Q: The target is the ligand-binding domain of an AsnC/Lrp transcription regulator from Vibrio: MEKGGYINGYHAELNAEKLGLDVQVFIHIRLDQTSFSIFEKFAKAVELMPEIEECYSLSGDFDTMIKVRVKSMKAYQEFMSSKLGTLPGVIQTRSEVVIEEHKVGRGVNPDLLGTL

The starting binder is an antibody Fv: VH: QVQLQQSDAELVKPGASVKISCKASGYTLTDNWMHWVKQKPEQGLEWIGYIDPQFGFTKYNEKFKGKATLTADKSSSTAYMQLNSLTSEDSAVYFCKMQYYYYWGQGTTLTVSS VL: DIVMTQSQKFMSTSLGNRVSVTCKASQNVEEYVAWFQQKPGQSPKTLIYSASYRASGVPDRFTGSGSGTDFTLTINNVQSEDLAEYFCQQNYGGTLTFGGGTKLEIK

Predicted starting complex, target first:
Amino acid sequence: MEKGGYINGYHAELNAEKLGLDVQVFIHIRLDQTSFSIFEKFAKAVELMPEIEECYSLSGDFDTMIKVRVKSMKAYQEFMSSKLGTLPGVIQTRSEVVIEEHKVGRGVNPDLLGTL
Amino acid sequence: QVQLQQSDAELVKPGASVKISCKASGYTLTDNWMHWVKQKPEQGLEWIGYIDPQFGFTKYNEKFKGKATLTADKSSSTAYMQLNSLTSEDSAVYFCKMQYYYYWGQGTTLTVSS
Amino acid sequence: DIVMTQSQKFMSTSLGNRVSVTCKASQNVEEYVAWFQQKPGQSPKTLIYSASYRASGVPDRFTGSGSGTDFTLTINNVQSEDLAEYFCQQNYGGTLTFGGGTKLEIK
């Protein structure tokens, strides 16, 4: 598996609740698309923000979605006003607070391969 | 087309209150934070505060705490600023502006006169 | 509070010339500076955000530069419609402060 490149690596899965990081927010972002360098600068800035757990480019009205993990809704307000508000090219956001986790990612499920 | 349409100019007496509106169109009000800015004749621009229309979070310039109250109504797509206990020092043009974007409202002139 | 200082209140130039409007921050604001144009009797219009990015619909002759504490708006090939007042603004840390403005006159 590793010699064939099927396994990309190993990492620890931290317990966010025990670390006091109880608040998850999905933030959809629309970027100003008049300059291609805005996206590169946005992506670089995102890499420097530990509150941002995941960042994806999307199809549709919103260009990007980030998953943010913070300690409280007050910390969310501070993140939005002081960090997200300073990201280059942001023109709209839509935030959705996670109320409950039903199924969380653990990588590719081998069952999708069917009978091999 | 994104637009911020503010309410008409106001002429009011000292001690009164006024509520200035800022109606958003061409986007969903909760998709952007709204700032309010004061401009007096021959003076610079002065930040009053912001509101997050989705969650109701506000932040005020310390100078305007107790003077200004920021609210938003999602159903009418309108942000509001109420100014209380008006004096001649409150006579100015007031703007709403989007946090993340390039649009300002057209301004609302407030004149406080006895 | 972060103070934004525009040391020149008035500037005068001729059509076709290049003019530079400067703004100093009282502390490091990284690149989180915007520039606005305000014509008499009008609301401000955004020209530049994040120190150097032109807003949609802004002519190429407007350029922004700088980081940290020193910021410049440059207008190349000045046109008659550029008669306006120009303001800088910082948004570092989620609060806004504005420069005092620079009025540009066209001879």

How does it sit?

A: VH covers the target's helical stretch from M73 to T86 and the strand from I91 to V97. VL reaches target D32, the helix carrying I38 and K41, and the loop at P88. Numbering is sequential along each chain, and residues without a VH or VL label belong to the target. All structures and binding outcomes here are computed, with no measured affinities behind them.

Q: Are VH D31→Y, F55→W and Y100→N together predicted to favour binding or disfavour it?

A: Neither, it seems. In CDR-H1, tyrosine gives up the salt bridge to R94 but reaches F62 and keeps the backbone hydrogen bond with T93. VH W55 loses Y76 and S95, and VH N100 loses T93. Gains and losses may cancel. The starting design stays the template, the best so far, on which each round builds.

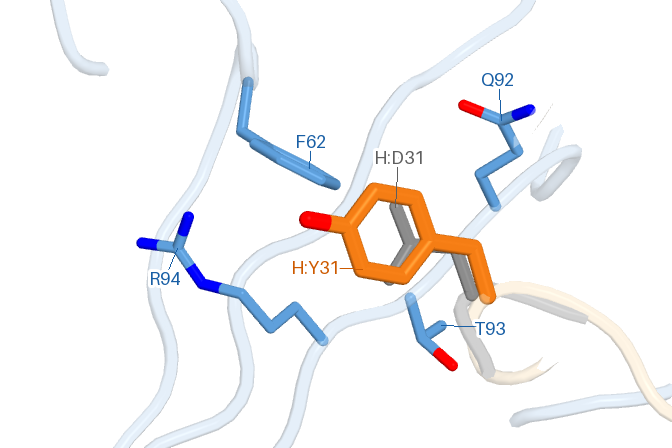
VH D31→Y beside F62, Q92, T93 and R94, with the old side chain gray, the new one orange and target residues blue. Here and below, any dashes link polar atoms that lie close in one sampled model; only those that persist from model to model count as bonds in the text.

Q: What does VH T58→I do to predicted affinity?

A: Nothing meaningful. This CDR-H2 threonine hydrogen-bonds to Q77 through its backbone, while isoleucine only grazes Q77. That bond appears dispensable, and the template stands.

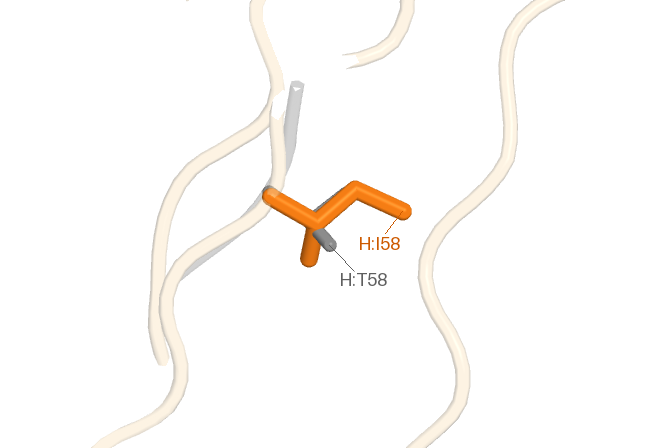
VH T58→I, with no target residue near enough to draw.

Q: True or false: VH Y101→L would favour binding in the predictions.

A: False; binding looks unaffected. Both side chains rest against I91 from CDR-H3, so an aliphatic group seems to serve as well as a ring. Tyrosine stays.

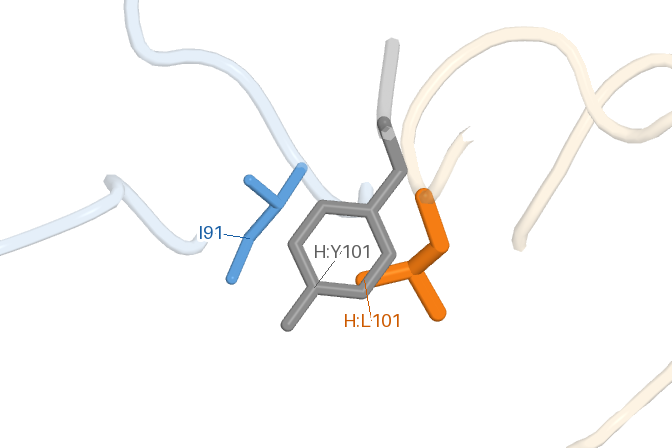
VH Y101→L next to I91.

Q: Tell me whether VH D31→Y, D52→G and Q54→V leave predicted binding better or worse.

A: Worse, so they are dropped. VH Y31 loses both the R94 salt bridge and the T93 backbone bond, VH V54 loses the hydrogen bond to the S95 backbone, and VH G52 gives up a faint touch on Y76. The grip along the strand probably loosens, though no single mutation can be blamed.

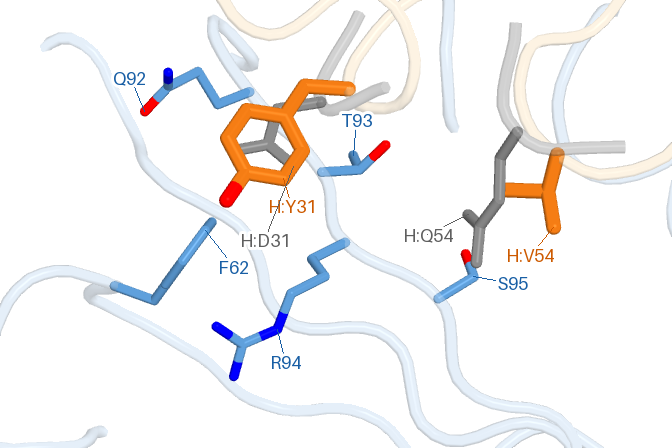
VH D31→Y and Q54→V near F62 and Q92 to S95.

Q: Evaluate the effect of VL Y32→P on computed affinity.

A: Affinity increases, and this becomes the template. The CDR-L1 tyrosine lies against T86, whereas proline hardly reaches it, so the contacts don't explain the gain. Proline may stiffen the loop or relieve crowding.

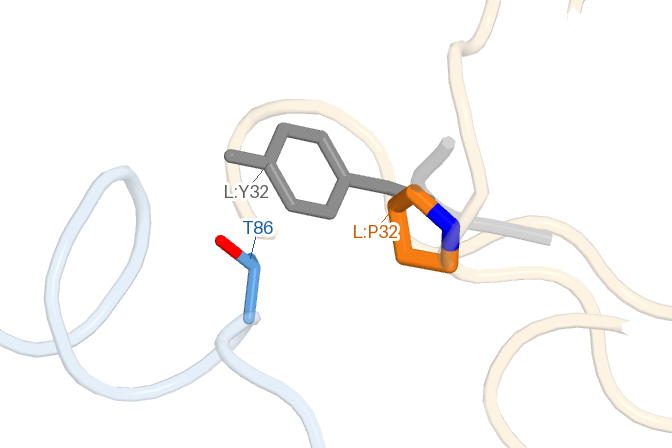
VL Y32→P beside T86.

Q: Does VH Q54→K favour or disfavour modelled binding?

A: Neither, apparently. In CDR-H2, glutamine's hydrogen bond to the S95 backbone gives way to a salt bridge between lysine and E96. One polar link seems to substitute for another, and glutamine stays.

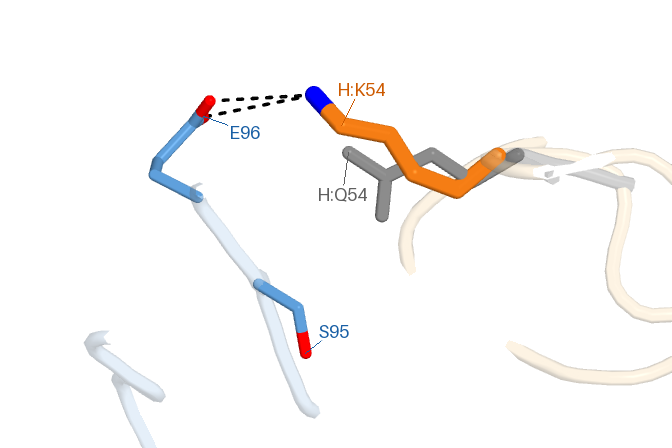
VH Q54→K with S95 and E96.

Q: What is VL Y49→F expected to do to affinity?

A: It holds steady. Removing this framework tyrosine's hydroxyl removes the hydrogen bond to D32, while the ring still meets G89. The bond seems to add little, and the template is unchanged.

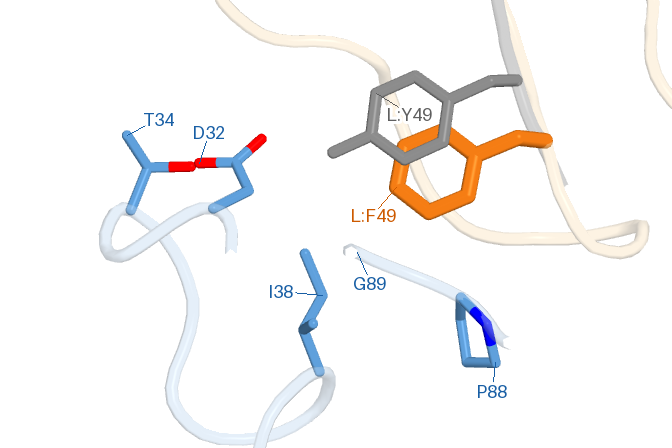
VL Y49→F among D32, T34, I38, P88 and G89.

Q: True or false: VH F55→L would improve predicted binding.

A: False; it would weaken it. The CDR-H2 phenylalanine spans M73, Y76 and V97, a hydrophobic patch where helix meets strand. Leucine reaches only Y76 and is probably too small to bridge the patch. Phenylalanine stays.

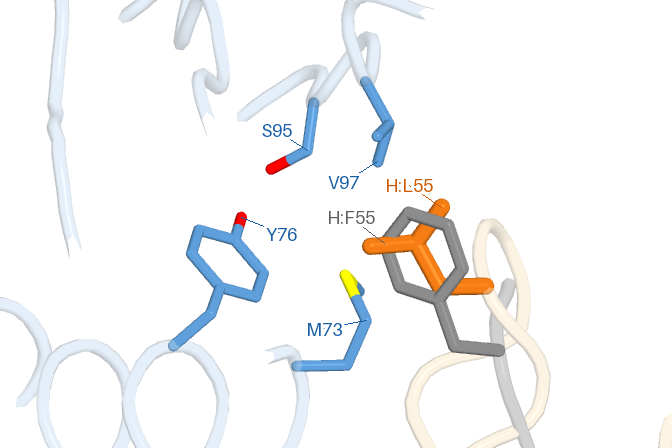
VH F55→L against M73, Y76, S95 and V97.

Q: Tell me whether VL S50→L, Y53→R and G94→N make modelled binding better or worse.

A: Worse, and none is kept. In CDR-L2, VL R53 gains a salt bridge to D32 but abandons S35 and I38, and VL L50 slips off P88. VL N94 bonds to the M80 backbone. Meanwhile VH D31 and N32 lose their hydrogen bonds to the strand's backbone, suggesting that the new polar contacts come at the cost of the overall fit.

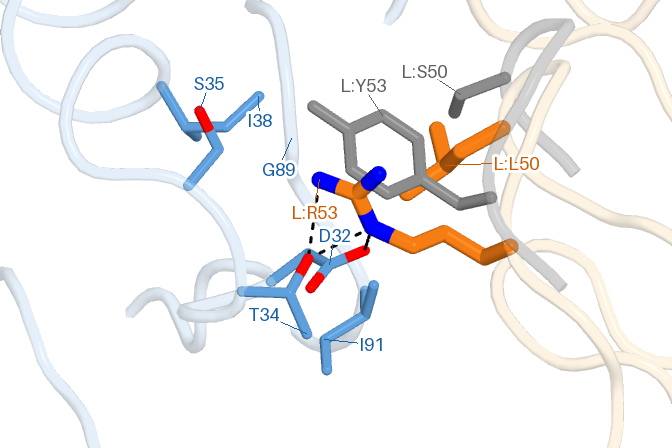
VL Y53→R and S50→L near D32, T34, S35 and I38, with the old binder laid onto the new pose.

Q: Evaluate the predicted effect of VL Y49→R on affinity.

A: None discernible. Arginine turns the hydrogen bond with D32 into a salt bridge but loses contact with G89. Like phenylalanine, it suggests a tolerant position, and tyrosine remains.

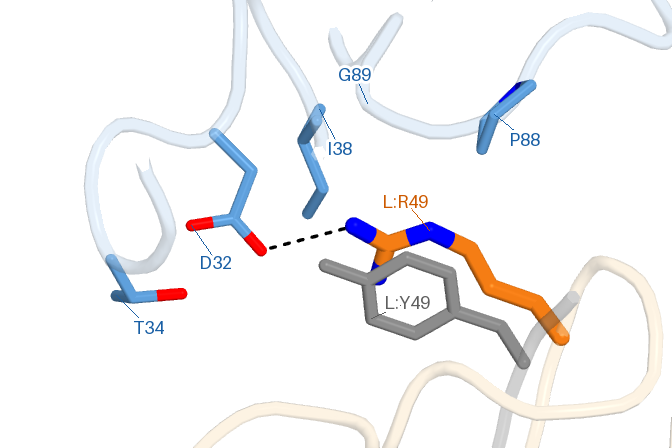
VL Y49→R near D32, P88 and G89.

Q: Is VH F57→L expected to favour binding or disfavour it?

A: It favours it, and joins the template. In CDR-H2, phenylalanine lies on M73 and Q77, while leucine settles on Y76 and Q77. The smaller, branched side chain may fit this helix face more snugly.

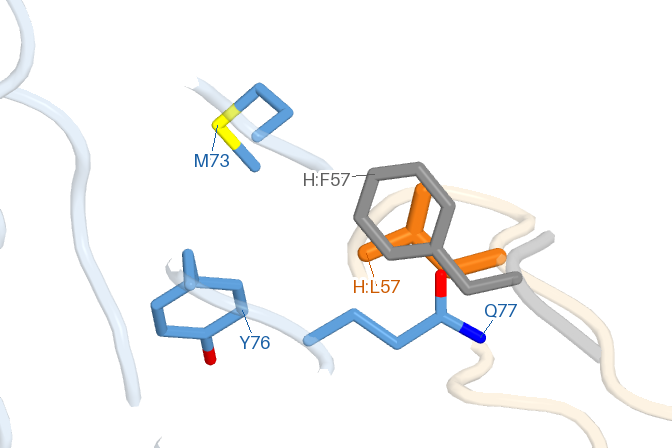
VH F57→L along M73, Y76 and Q77.

Q: What do VH D31→E, VH Y100→F and VL L96→W do to computed affinity?

A: They raise it, and all are carried forward. The longer glutamate keeps the R94 salt bridge and T93 backbone bond, reaches F62 and hydrogen-bonds to Q92. VH F100 adds G85 to its contacts with V90, I91 and T93, a largely nonpolar spot that may not need a hydroxyl. VL 96 has no lasting target contact either way. The credit belongs to the set.

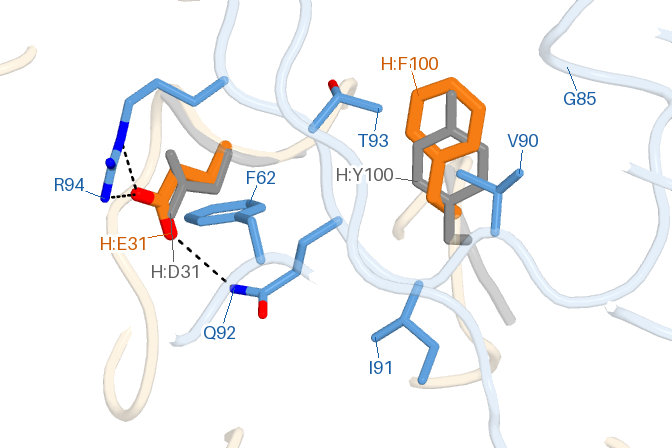
VH Y100→F and D31→E with F62, G85 and V90 to R94.

Q: True or false: VL N91→V would be predicted to help binding.

A: False; binding looks unchanged. CDR-L3 loses its hydrogen bond to the G85 backbone, while a backbone bond appears between VH Y101 and V90, perhaps compensating. Asparagine stays.

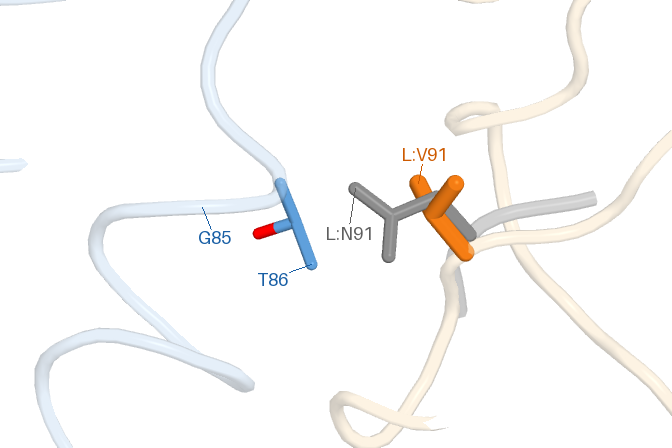
VL N91→V beside G85 and T86.

Q: Tell me whether VH W33→F, L57→W and Q99→N leave predicted binding better or worse.

A: Far worse, so the template holds. In CDR-H1, VH F33 keeps M80 and S81 but loses Q77. VH W57 adds M73, and VH N99 bonds to the G85 backbone, while VH T58 loses its bond to Q77. Shifting bulk from VH 33 to 57 may unsettle the fit on the helix, but the contacts hardly explain so large a drop.

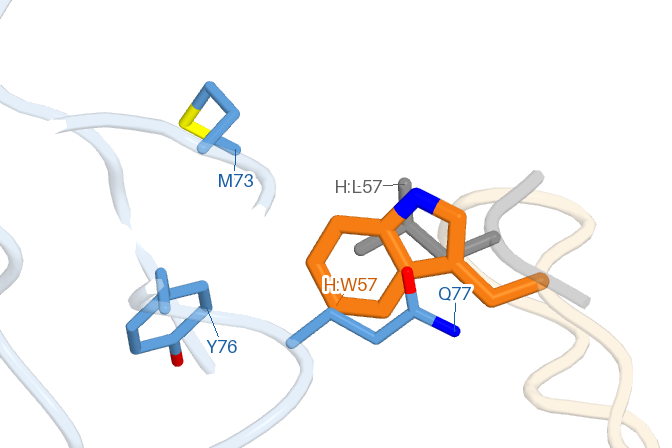
VH L57→W against M73, Y76 and Q77.

Q: Evaluate the effect of VH E31→Y, W33→H and Y50→S on modelled affinity.

A: Affinity decreases, and they are discarded. VH Y31 forfeits the R94 salt bridge, VH H33 retains only M80, and VH S50 leaves Q77 and S81 altogether. Thinner aromatic cover on the helix is a plausible cause, though the mutations aren't separated here.

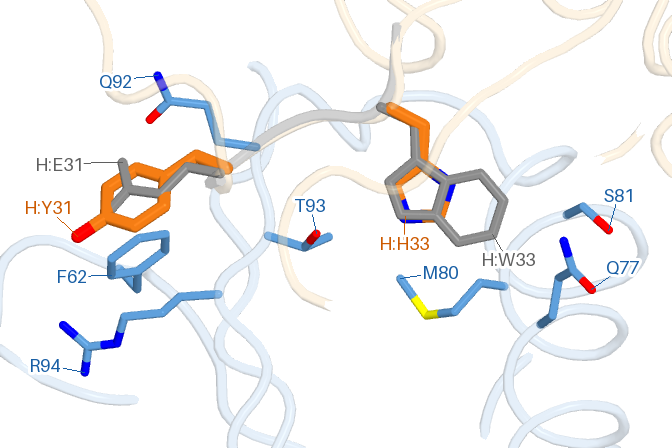
VH E31→Y and W33→H with Q77, M80, S81 and Q92 to R94.

Q: Do the predictions have VL G93→V favouring or disfavouring binding?

A: Neither, it seems. This CDR-L3 glycine skims S81, S82 and T86, and valine skims only S82. The position looks peripheral, and glycine remains.

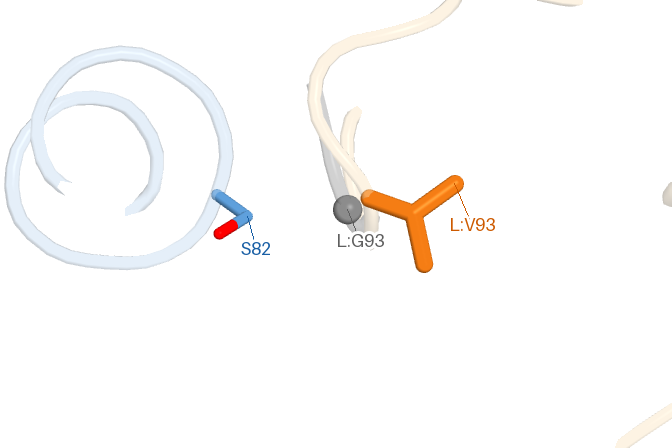
VL G93→V near S82.

Q: What does VH Y50→G do to predicted affinity?

A: It lowers it. The CDR-H2 tyrosine hydrogen-bonds to Q77 and leans on S81, and glycine can do neither. A new salt bridge between VH K59 and E78 doesn't make up for it. Tyrosine stays, and its loss probably contributed to the earlier drop with serine here.

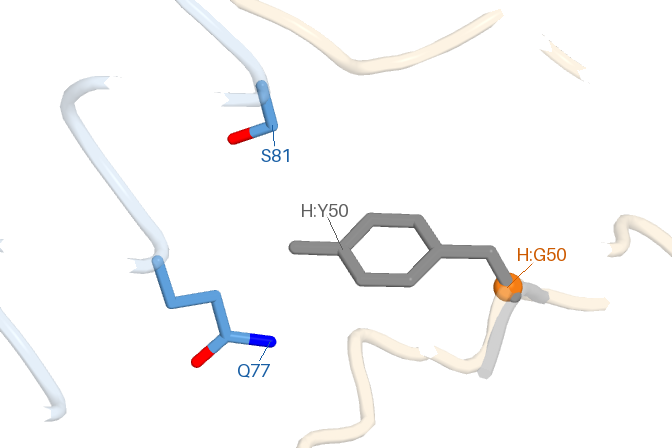
VH Y50→G beside Q77 and S81.

Q: True or false: VH K59→A would favour computed binding.

A: False; it makes no real difference and isn't kept. In CDR-H2, lysine only brushes Q77 and E78, so alanine has little to lose. VH E31's salt bridge to R94 also disappears, suggesting that it isn't essential.

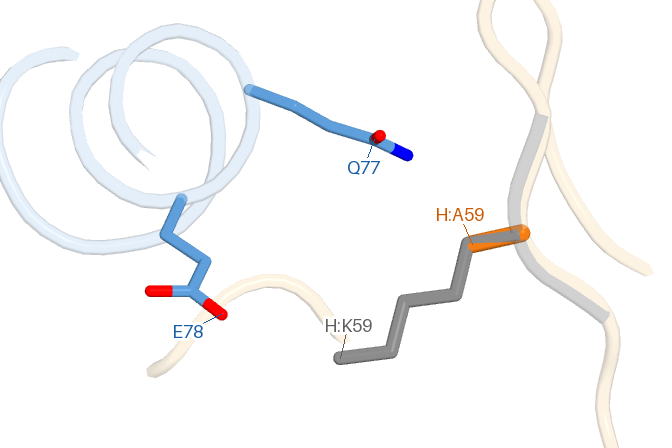
VH K59→A near Q77 and E78.

Q: Which design comes out best?

A: The one carrying VH D31→E, F57→L and Y100→F with VL Y32→P and L96→W. It is predicted to bind far better than the start, with a confidently modelled interface.

Its sequence is: VH: QVQLQQSDAELVKPGASVKISCKASGYTLTENWMHWVKQKPEQGLEWIGYIDPQFGLTKYNEKFKGKATLTADKSSSTAYMQLNSLTSEDSAVYFCKMQFYYYWGQGTTLTVSS VL: DIVMTQSQKFMSTSLGNRVSVTCKASQNVEEPVAWFQQKPGQSPKTLIYSASYRASGVPDRFTGSGSGTDFTLTINNVQSEDLAEYFCQQNYGGTWTFGGGTKLEIK

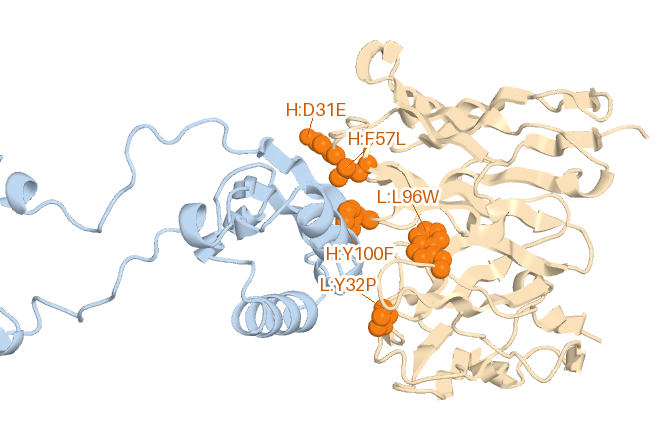
The whole final complex, with the target pale blue, the binder pale orange and side chains that differ from the start as orange spheres.

Q: What does this target want from a binder?

A: The predictions favour well-fitted cover of the helix from M73 to S81. That means an aromatic ring at VH 55 reaching M73 and V97, leucine at VH 57, and tyrosine at VH 50 bonding to Q77. Tryptophan at VH 33 also looks worth keeping, though it is never changed alone.

Along the strand, the best design pairs with the backbone through VH E31 and N32, sets glutamate against R94, and places hydrophobic VH 100 and 101 by I91. On VL, proline is favoured at 32, and VL Y53 covers I38. VH 58 and 59 and VL 49, 91 and 93 tolerate the substitutions tried.

The predictions argue against shrinking VH 50 or 55, and against combinations that break the backbone pairing with T93. Extra salt bridges at the rim bring no predicted gain.